Mutations in a nanobody designed against a fluoroacetyl-CoA-specific thioesterase-like protein

The target is a fluoroacetyl-CoA-specific thioesterase-like domain-containing protein from the Nitrospinae/Tectomicrobia group.

Target sequence: MGIEDIPGGAEGAYTVTVAEEHVPPHLRGTNAEVVSTPDLVRFMELACFGAIEPYLAPDFTSVGTVVHLKHLAGTPTGMRLEARARLVERDRRRFVFEAEIFDEEEKVAEGRHERFAVPRERSNEKLAGKIAKVRGRA

Starting nanobody, numbered sequentially along the chain: QVKLEESGGGLVQAGGSLRLSCAASGSTSDTLTMGWFRQAPGKEREFVADISIIFDYAYYADSVKGRFTIYRDNYKNTVYLQMNSLKPEDTAVYYCNADLLGTSEHYWGQGTQVTVSS

Here is the predicted structure of the unmutated complex.
Amino acid sequence: MGIEDIPGGAEGAYTVTVAEEHVPPHLRGTNAEVVSTPDLVRFMELACFGAIEPYLAPDFTSVGTVVHLKHLAGTPTGMRLEARARLVERDRRRFVFEAEIFDEEEKVAEGRHERFAVPRERSNEKLAGKIAKVRGRA
Amino acid sequence: QVKLEESGGGLVQAGGSLRLSCAASGSTSDTLTMGWFRQAPGKEREFVADISIIFDYAYYADSVKGRFTIYRDNYKNTVYLQMNSLKPEDTAVYYCNADLLGTSEHYWGQGTQVTVSS
């Protein structure tokens, strides 16, 4: 089996301080520099990844499949964010998470994310073809 | 909205082979996995094998590894289960199953009987 005993309700977290690189380009240099929605999605994904990755067999990892996130409030540069994820459903190699993101004052995002456990090394003919096409440019 | 149509079950002597087929129709673009479960009389339904449609890999229960092979047609929404070296313990109703992205709904075929005689 590629799956270890994963506790019901497994939890993960990811903490980051908002930096200029997290600000959408159209807000840089304004008085409204806040973290972008795509970066909040990435932070949620990292928290969900962390919830289960330590429990997977060494030859397995997880990849994201579904992302749903509501961006509820802005967070300025310099403020800390914490993404918190909890495993709420597991079906074989499919994992479903609920997640919330807080800054130092309030909840700023909430979402739901799905991940699927996959072998780290696998044959993938479709991907190999795409790689060959790209490498054939020159 | 996915419909699964199974075929290929039957009666076979121990040591023999069968191939099951499962054709999917309807809204299939979000299919994460397709595969097979089985249920023997008086037992709970158990996982046999599936193939990830998105990630293109097969996964097997330990009890069938090396004897069963799951694969799909590259151009069809059809998966096959090649069952070799069949044992009386493999006797069960075999159900095709599809699991889709973004929903908790699972889709099941009607079941096909496999009977392995000694």

All structures and effects on binding described here are computed, not measured.

Trial 1 makes L100K in the nanobody's CDR3, where Leu100 only grazes target Arg94. Predicted affinity increases, and the variant becomes the baseline, the design on which further mutations are made. Lys100 has no stable contact with the target, so the contacts do not explain the gain. Lysine may simply suit a solvent-facing position better than leucine.

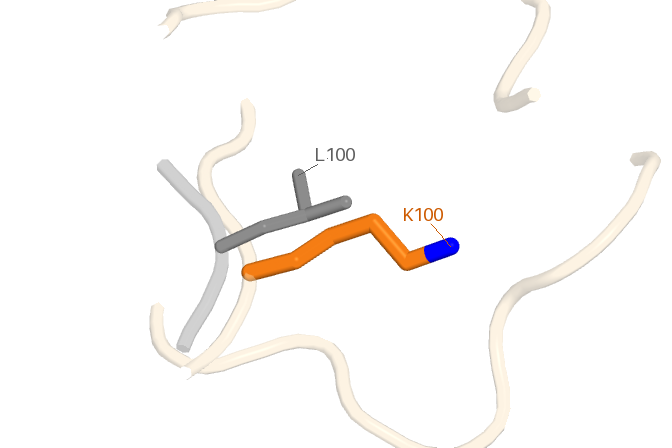
L100K, with no target residue near enough to draw; close-ups show the old side chain in gray, the new one in orange and target residues in blue. Each close-up shows one of several predicted models, with close polar atoms joined by dashes; the discussion ignores those that don't recur across predictions.

Trial 2 tests T33I/G102K. Thr33 in CDR1 rests against target Phe116, and Gly102 in CDR3 lightly touches target Val66, Arg94 and Glu114. The pair is predicted to impair binding severely and is discarded. No reliable bound arrangement emerges. Either larger side chain could crowd the interface, but their effects cannot be separated.

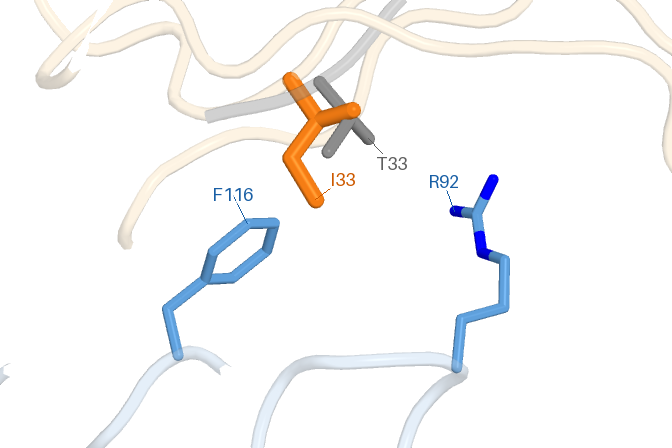
T33I with target Arg92 and Phe116.

Trial 3 makes D50E in CDR2, where Asp50 forms salt bridges with target Arg92 and Arg93. Predicted affinity decreases sharply, so Asp50 stays. The variant cannot be placed on the target with confidence. Because glutamate keeps the charge and adds only a methylene group, the arginine pair probably requires a carboxylate at the shorter reach of aspartate.

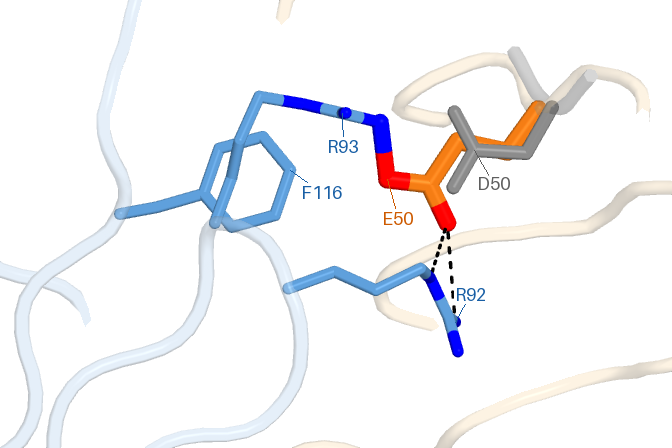
D50E with target Arg92, Arg93 and Phe116.

Trial 4 introduces N97G/G102I in CDR3. Asn97 brushes target Arg92, while Gly102 lies just within reach of target Val66, Arg94 and Glu114. A large decrease in predicted affinity leaves the baseline as it is. Neither new residue keeps a steady target contact, and nanobody Ser104 loses its hydrogen bond to target Glu89. Adding one glycine and removing another may reshape the loop.

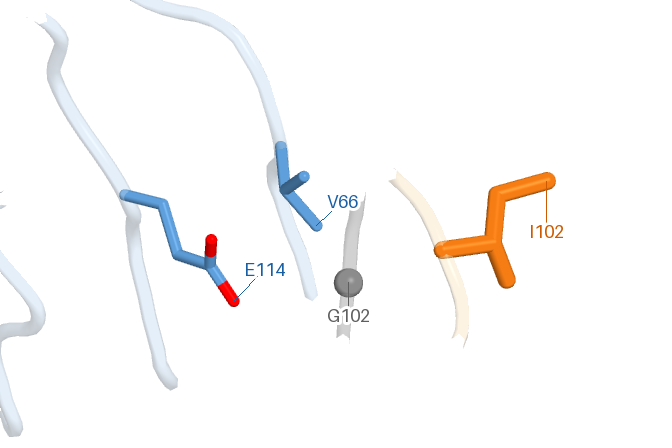
G102I with target Val66 and Glu114.

Trial 5 tests Y57F/S104T. Tyr57 in CDR2 hydrogen-bonds to target Arg93 and the backbone of Ala117, and lies against Phe116, Val118 and Pro119. Ser104 in CDR3 hydrogen-bonds to target Glu89. The mutations are predicted to impair binding greatly and are not kept. Phe57 contacts only target Arg93 and Pro119, and Thr104 scarcely reaches target Glu89 and Arg94. The loss of hydrogen bonds at both sites is a likely cause.

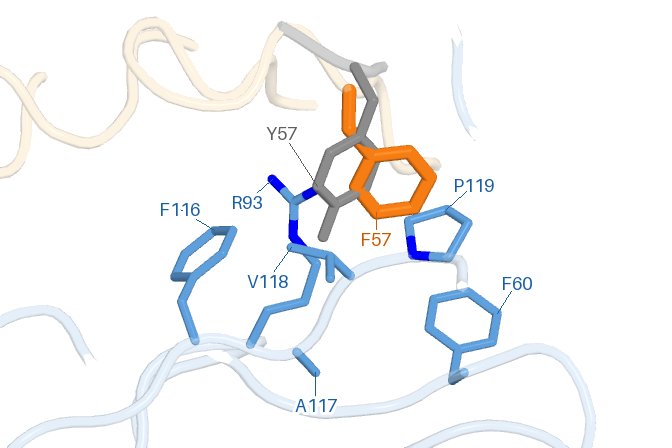
Y57F with target Phe60, Arg93 and Phe116 through Pro119.

Trial 6 makes D50Q/Y57F in CDR2, replacing the aspartate that pairs with target Arg92 and Arg93 and the tyrosine that hydrogen-bonds to Arg93 and Ala117. Predicted affinity decreases steeply, and the baseline stands. The modelled complex is too uncertain to show new contacts. Removing both the negative charge and the hydroxyl plausibly leaves the target arginines short of polar partners.

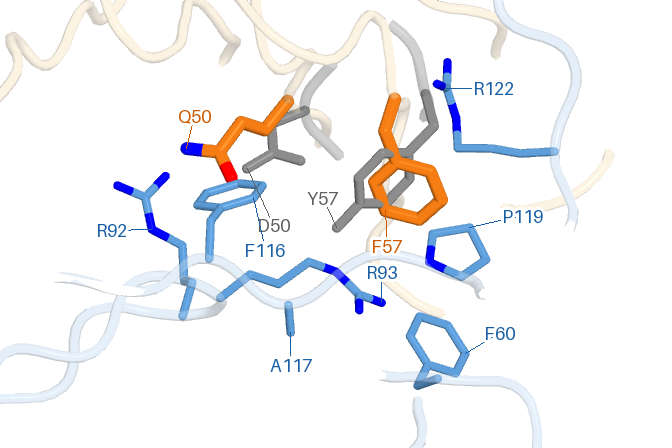
D50Q/Y57F with target residues including Arg92, Arg93, Phe116 and Ala117.

Trial 7 examines F55Y/T103W. Phe55 in CDR2 covers target Val63, Thr65, Phe116 and Val118, and the backbone of Thr103 in CDR3 hydrogen-bonds to target Arg94. This combination is predicted to impair binding and is set aside. Tyr55 covers the same patch, whereas Trp103 loses the hydrogen bond and only skims target Arg94 and Glu114. The cost may come from that lost bond, from placing a hydroxyl on a largely nonpolar surface, or from both.

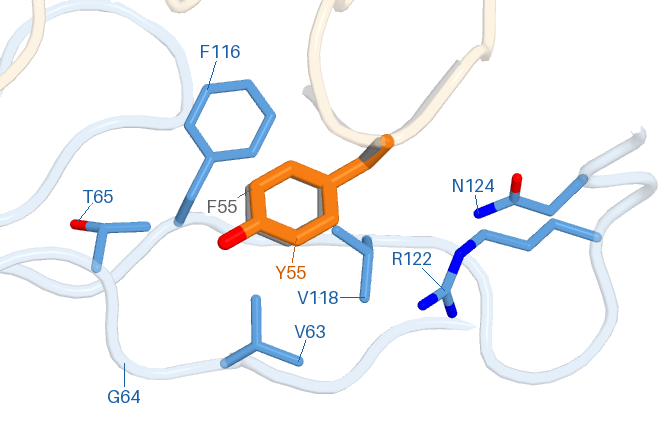
F55Y with target residues including Val63, Thr65, Phe116 and Val118.

Trial 8 introduces D99L/T103S in CDR3. Asp99 forms a salt bridge with target Arg92 but also sits near the like charge of target Asp91, and Thr103 holds target Arg94 through its backbone. The pair is predicted to improve binding, and both mutations join L100K in the baseline. Leu99 makes only light contact with target Asp91, Arg92 and Arg94. Ser103 keeps the backbone bond, and nanobody Ser104 gains a hydrogen bond to Arg94. Relief of charge repulsion may outweigh the lost salt bridge, or the smaller serine may let the loop settle.

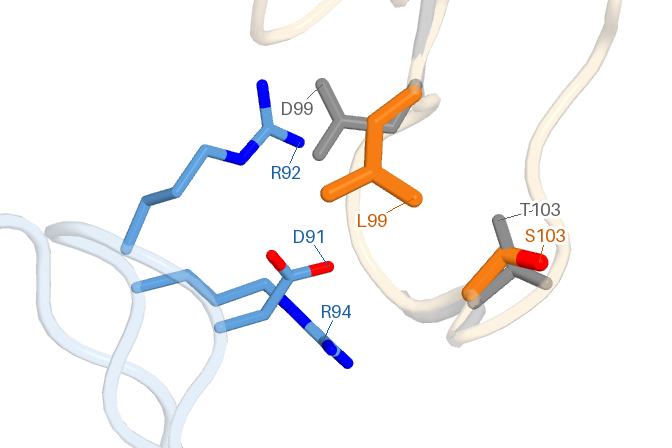
D99L/T103S with target Asp91, Arg92 and Arg94.

Trial 9 tests Y57F/L101F. Tyr57 hydrogen-bonds to target Arg93 and Ala117, and Leu101 in CDR3 leans on target Thr65 and Val66. Predicted affinity decreases markedly, and neither mutation is retained. Phe101 keeps the leucine's partners. Phe57 lies against target Phe60, Arg93, Pro119 and Arg122 without hydrogen bonds, and nanobody Phe55 loses touch with target Thr65. Repeated losses with Y57F suggest that the hydroxyl matters, although each involves a second mutation.

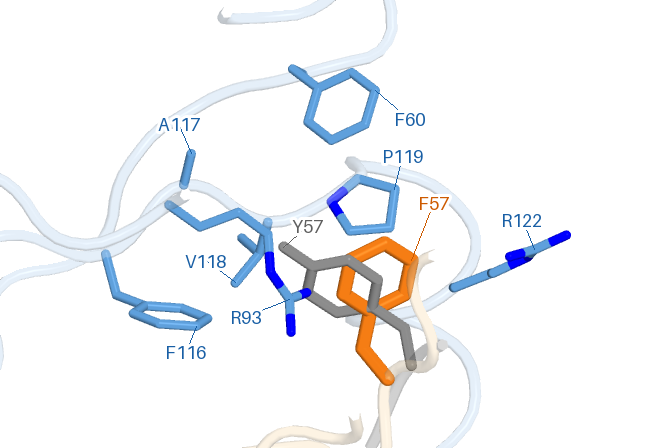
Y57F with target Phe60, Arg93, Phe116 through Pro119, and Arg122.

Trial 10 makes T33E/G102V, altering the threonine beside target Phe116 and the glycine near target Val66, Arg94 and Glu114. Binding is predicted to be badly impaired, so the baseline is unchanged. There is no trustworthy model of the complex. Lysine, isoleucine and valine at nanobody position 102 all accompany large losses, consistent with a need for glycine's small size or flexibility, though the accompanying mutations could also be responsible.

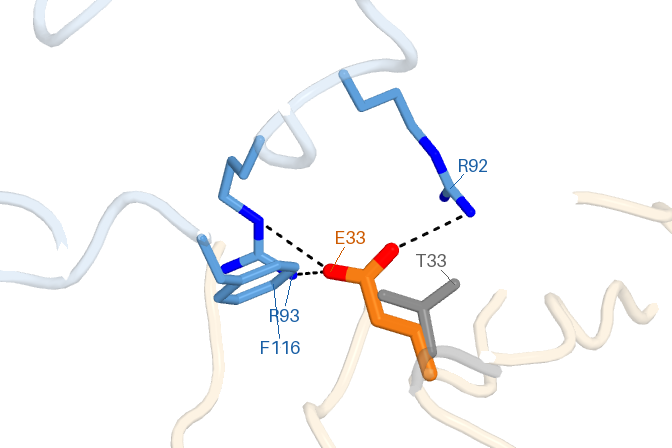
T33E with target Arg92, Arg93 and Phe116.

Trial 11 examines L99R/S103T. Leu99 sits loosely by target Asp91, Arg92 and Arg94, and the Ser103 backbone bonds to Arg94. Predicted affinity decreases, and the variant is dropped. Arg99 forms a salt bridge with target Asp91 but approaches the positive charges of Arg92 and Arg94. Thr103 keeps the backbone bond, and the nanobody's Gly102 backbone gains one to target Glu114. In CDR2, however, Asp50 loses its salt bridge to target Arg92, Ser52 its contact with target Phe116, and Tyr57 its hydrogen bond to target Arg93. An added positive charge may disturb the arginines on which CDR2 depends.

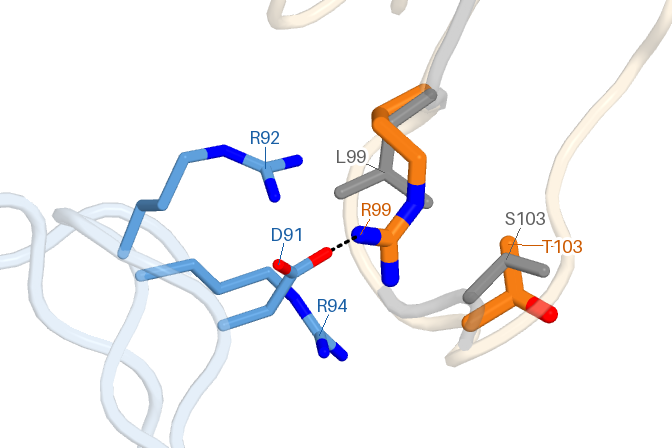
L99R/S103T with target Asp91, Arg92 and Arg94.

Trial 12 introduces Y57T/Y59D in CDR2. Tyr57 bonds to target Arg93 and runs along Phe116 through Pro119, while Tyr59 rests on target Phe60 and Arg93. Predicted affinity is essentially unchanged, and the existing baseline is kept. Thr57 hydrogen-bonds to target Arg93 through both side chain and backbone and contacts Pro119 and Arg122. Asp59 also lies against Arg93. Polar contacts with this arginine may compensate for the two missing rings.

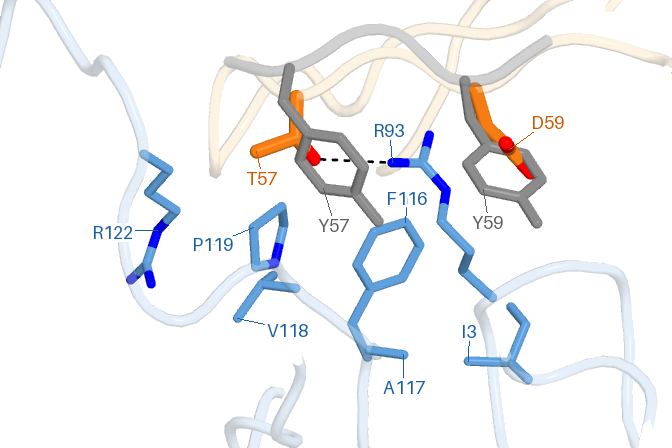
Y57T/Y59D with target residues including Arg93, Phe116, Pro119 and Arg122.

Trial 13 tests Y59R/S104D. Tyr59 contacts target Phe60 and Arg93, and Ser104 hydrogen-bonds to target Glu89 and Arg94. Together the mutations are predicted to impair binding severely, and both are rejected. No dependable binding geometry is found. Repulsion is a plausible cause, since the baseline arrangement would put Arg59 near target Arg93 and Asp104 near target Glu89.

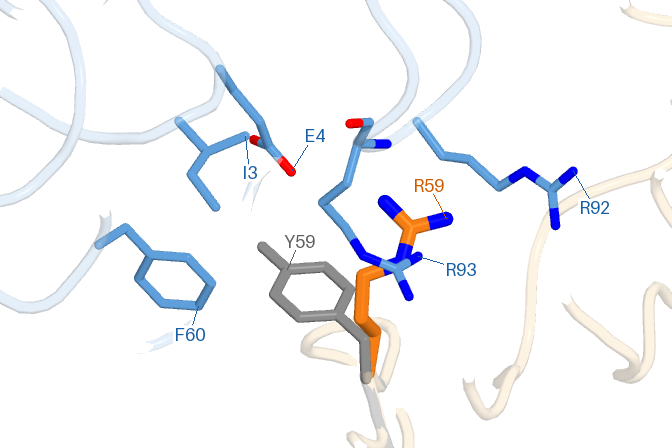
Y59R laid onto the baseline pose, with target Ile3, Glu4, Phe60, Arg92 and Arg93.

Trial 14 makes S52R/Y59F in CDR2, where Ser52 abuts target Phe116 and Tyr59 meets target Phe60 and Arg93. The result is a large decrease in predicted affinity, and the baseline holds. The nanobody's placement becomes uncertain, so new contacts cannot be assigned. Arginine may be too bulky for the space beside Phe116 and unfavorable near the target's arginines, but a role for the Tyr59 hydroxyl is not excluded.

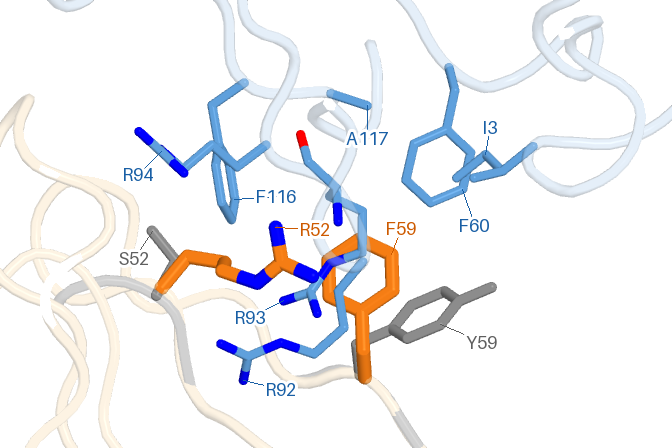
S52R/Y59F laid onto the baseline pose, with target residues including Phe60, Arg92, Arg93 and Phe116.

Trial 15 examines S52A/L101I. Ser52 touches target Phe116, and Leu101 lies against target Thr65 and Val66. Predicted affinity increases, and both mutations enter the baseline. Ala52 stays against Phe116, while Ile101 touches Thr65 and Val66 only lightly. Elsewhere, nanobody Thr33 gains a hydrogen bond to target Arg92, and Tyr59 gains contact with target Ile3. A methyl group may suit the phenyl ring better than a hydroxyl does, though either mutation could underlie the gain.

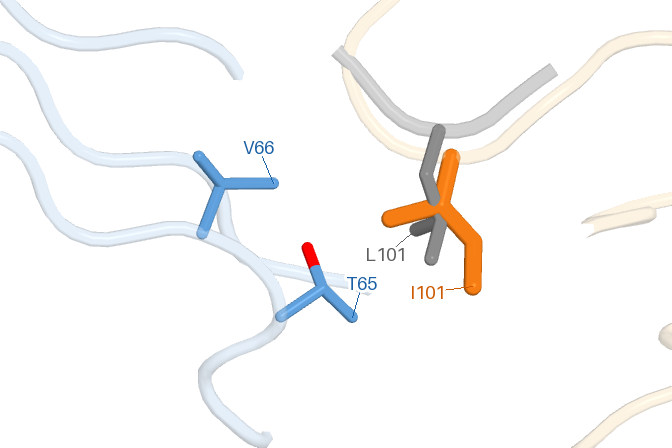
L101I with target Thr65 and Val66.

Trial 16 introduces L99V/S103P. Leu99 borders target Asp91, Arg92 and Arg94, and Ser103 makes its backbone bond to Arg94. Predicted affinity decreases greatly, and the pair is not adopted. Val99 just reaches target Arg92, and Pro103 grazes Arg94 without the bond, although the nanobody's Gly102 backbone gains one to that arginine. Nanobody Thr33 loses its bond to Arg92, and Tyr57 and Tyr59 lose contact with target Phe60 and Ile3, respectively. Proline and β-branched valine both restrict the backbone and may distort CDR3 enough to shift the other loops on the target.

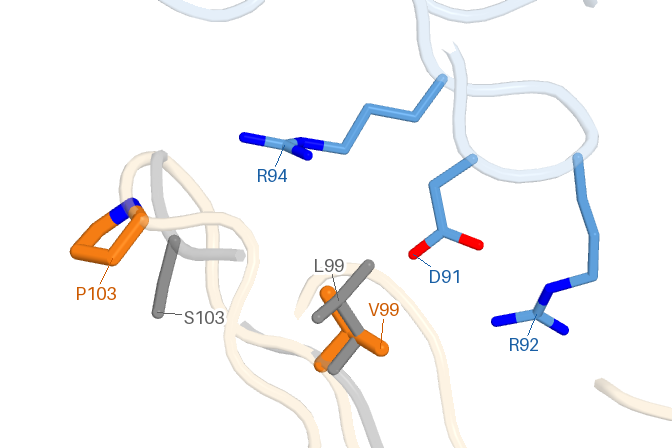
L99V/S103P with target Asp91, Arg92 and Arg94.

The best design is that of trial 15, which carries S52A/D99L/L100K/L101I/T103S and has a much higher predicted affinity than the starting nanobody. Its interface is modelled with confidence.

Final nanobody: QVKLEESGGGLVQAGGSLRLSCAASGSTSDTLTMGWFRQAPGKEREFVADIAIIFDYAYYADSVKGRFTIYRDNYKNTVYLQMNSLKPEDTAVYYCNALKIGSSEHYWGQGTQVTVSS

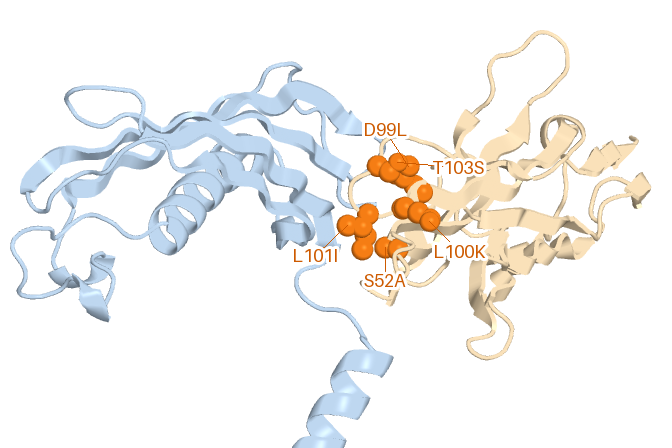
The final complex, with the target in pale blue, the nanobody in pale orange and side chains that differ from the start as orange spheres.

The predictions favor a binder that gives target Arg92, Arg93 and Arg94 well-placed partners. Nanobody Asp50 pairs with the first two, Thr33 hydrogen-bonds to Arg92, and framework Phe37 and Phe47 lie against that same arginine. Position 57 appears to need a hydrogen bond to Arg93, supplied by tyrosine or, alongside Asp59, by threonine. In CDR3, the Ser103 backbone holds target Arg94, Ser104 links target Glu89 and Arg94, and His106 bonds to target Asp91. The largely nonpolar patch around target Val63, Phe116 and Val118 is covered by nanobody Leu32, Thr33, a small Ala52 and the rings of Phe55 and Tyr57. The preferred design also has uncharged leucine at position 99, facing mixed target charges, lysine at 100 and glycine at 102.

The predictions argue most directly against lengthening Asp50. With less certainty, because the mutations come in pairs, they also disfavor neutralizing that aspartate, phenylalanine at nanobody position 57, larger side chains at 33, 52 or 102, tryptophan or proline at 103, and charges at 59, 99 or 104 that face like charges on the target.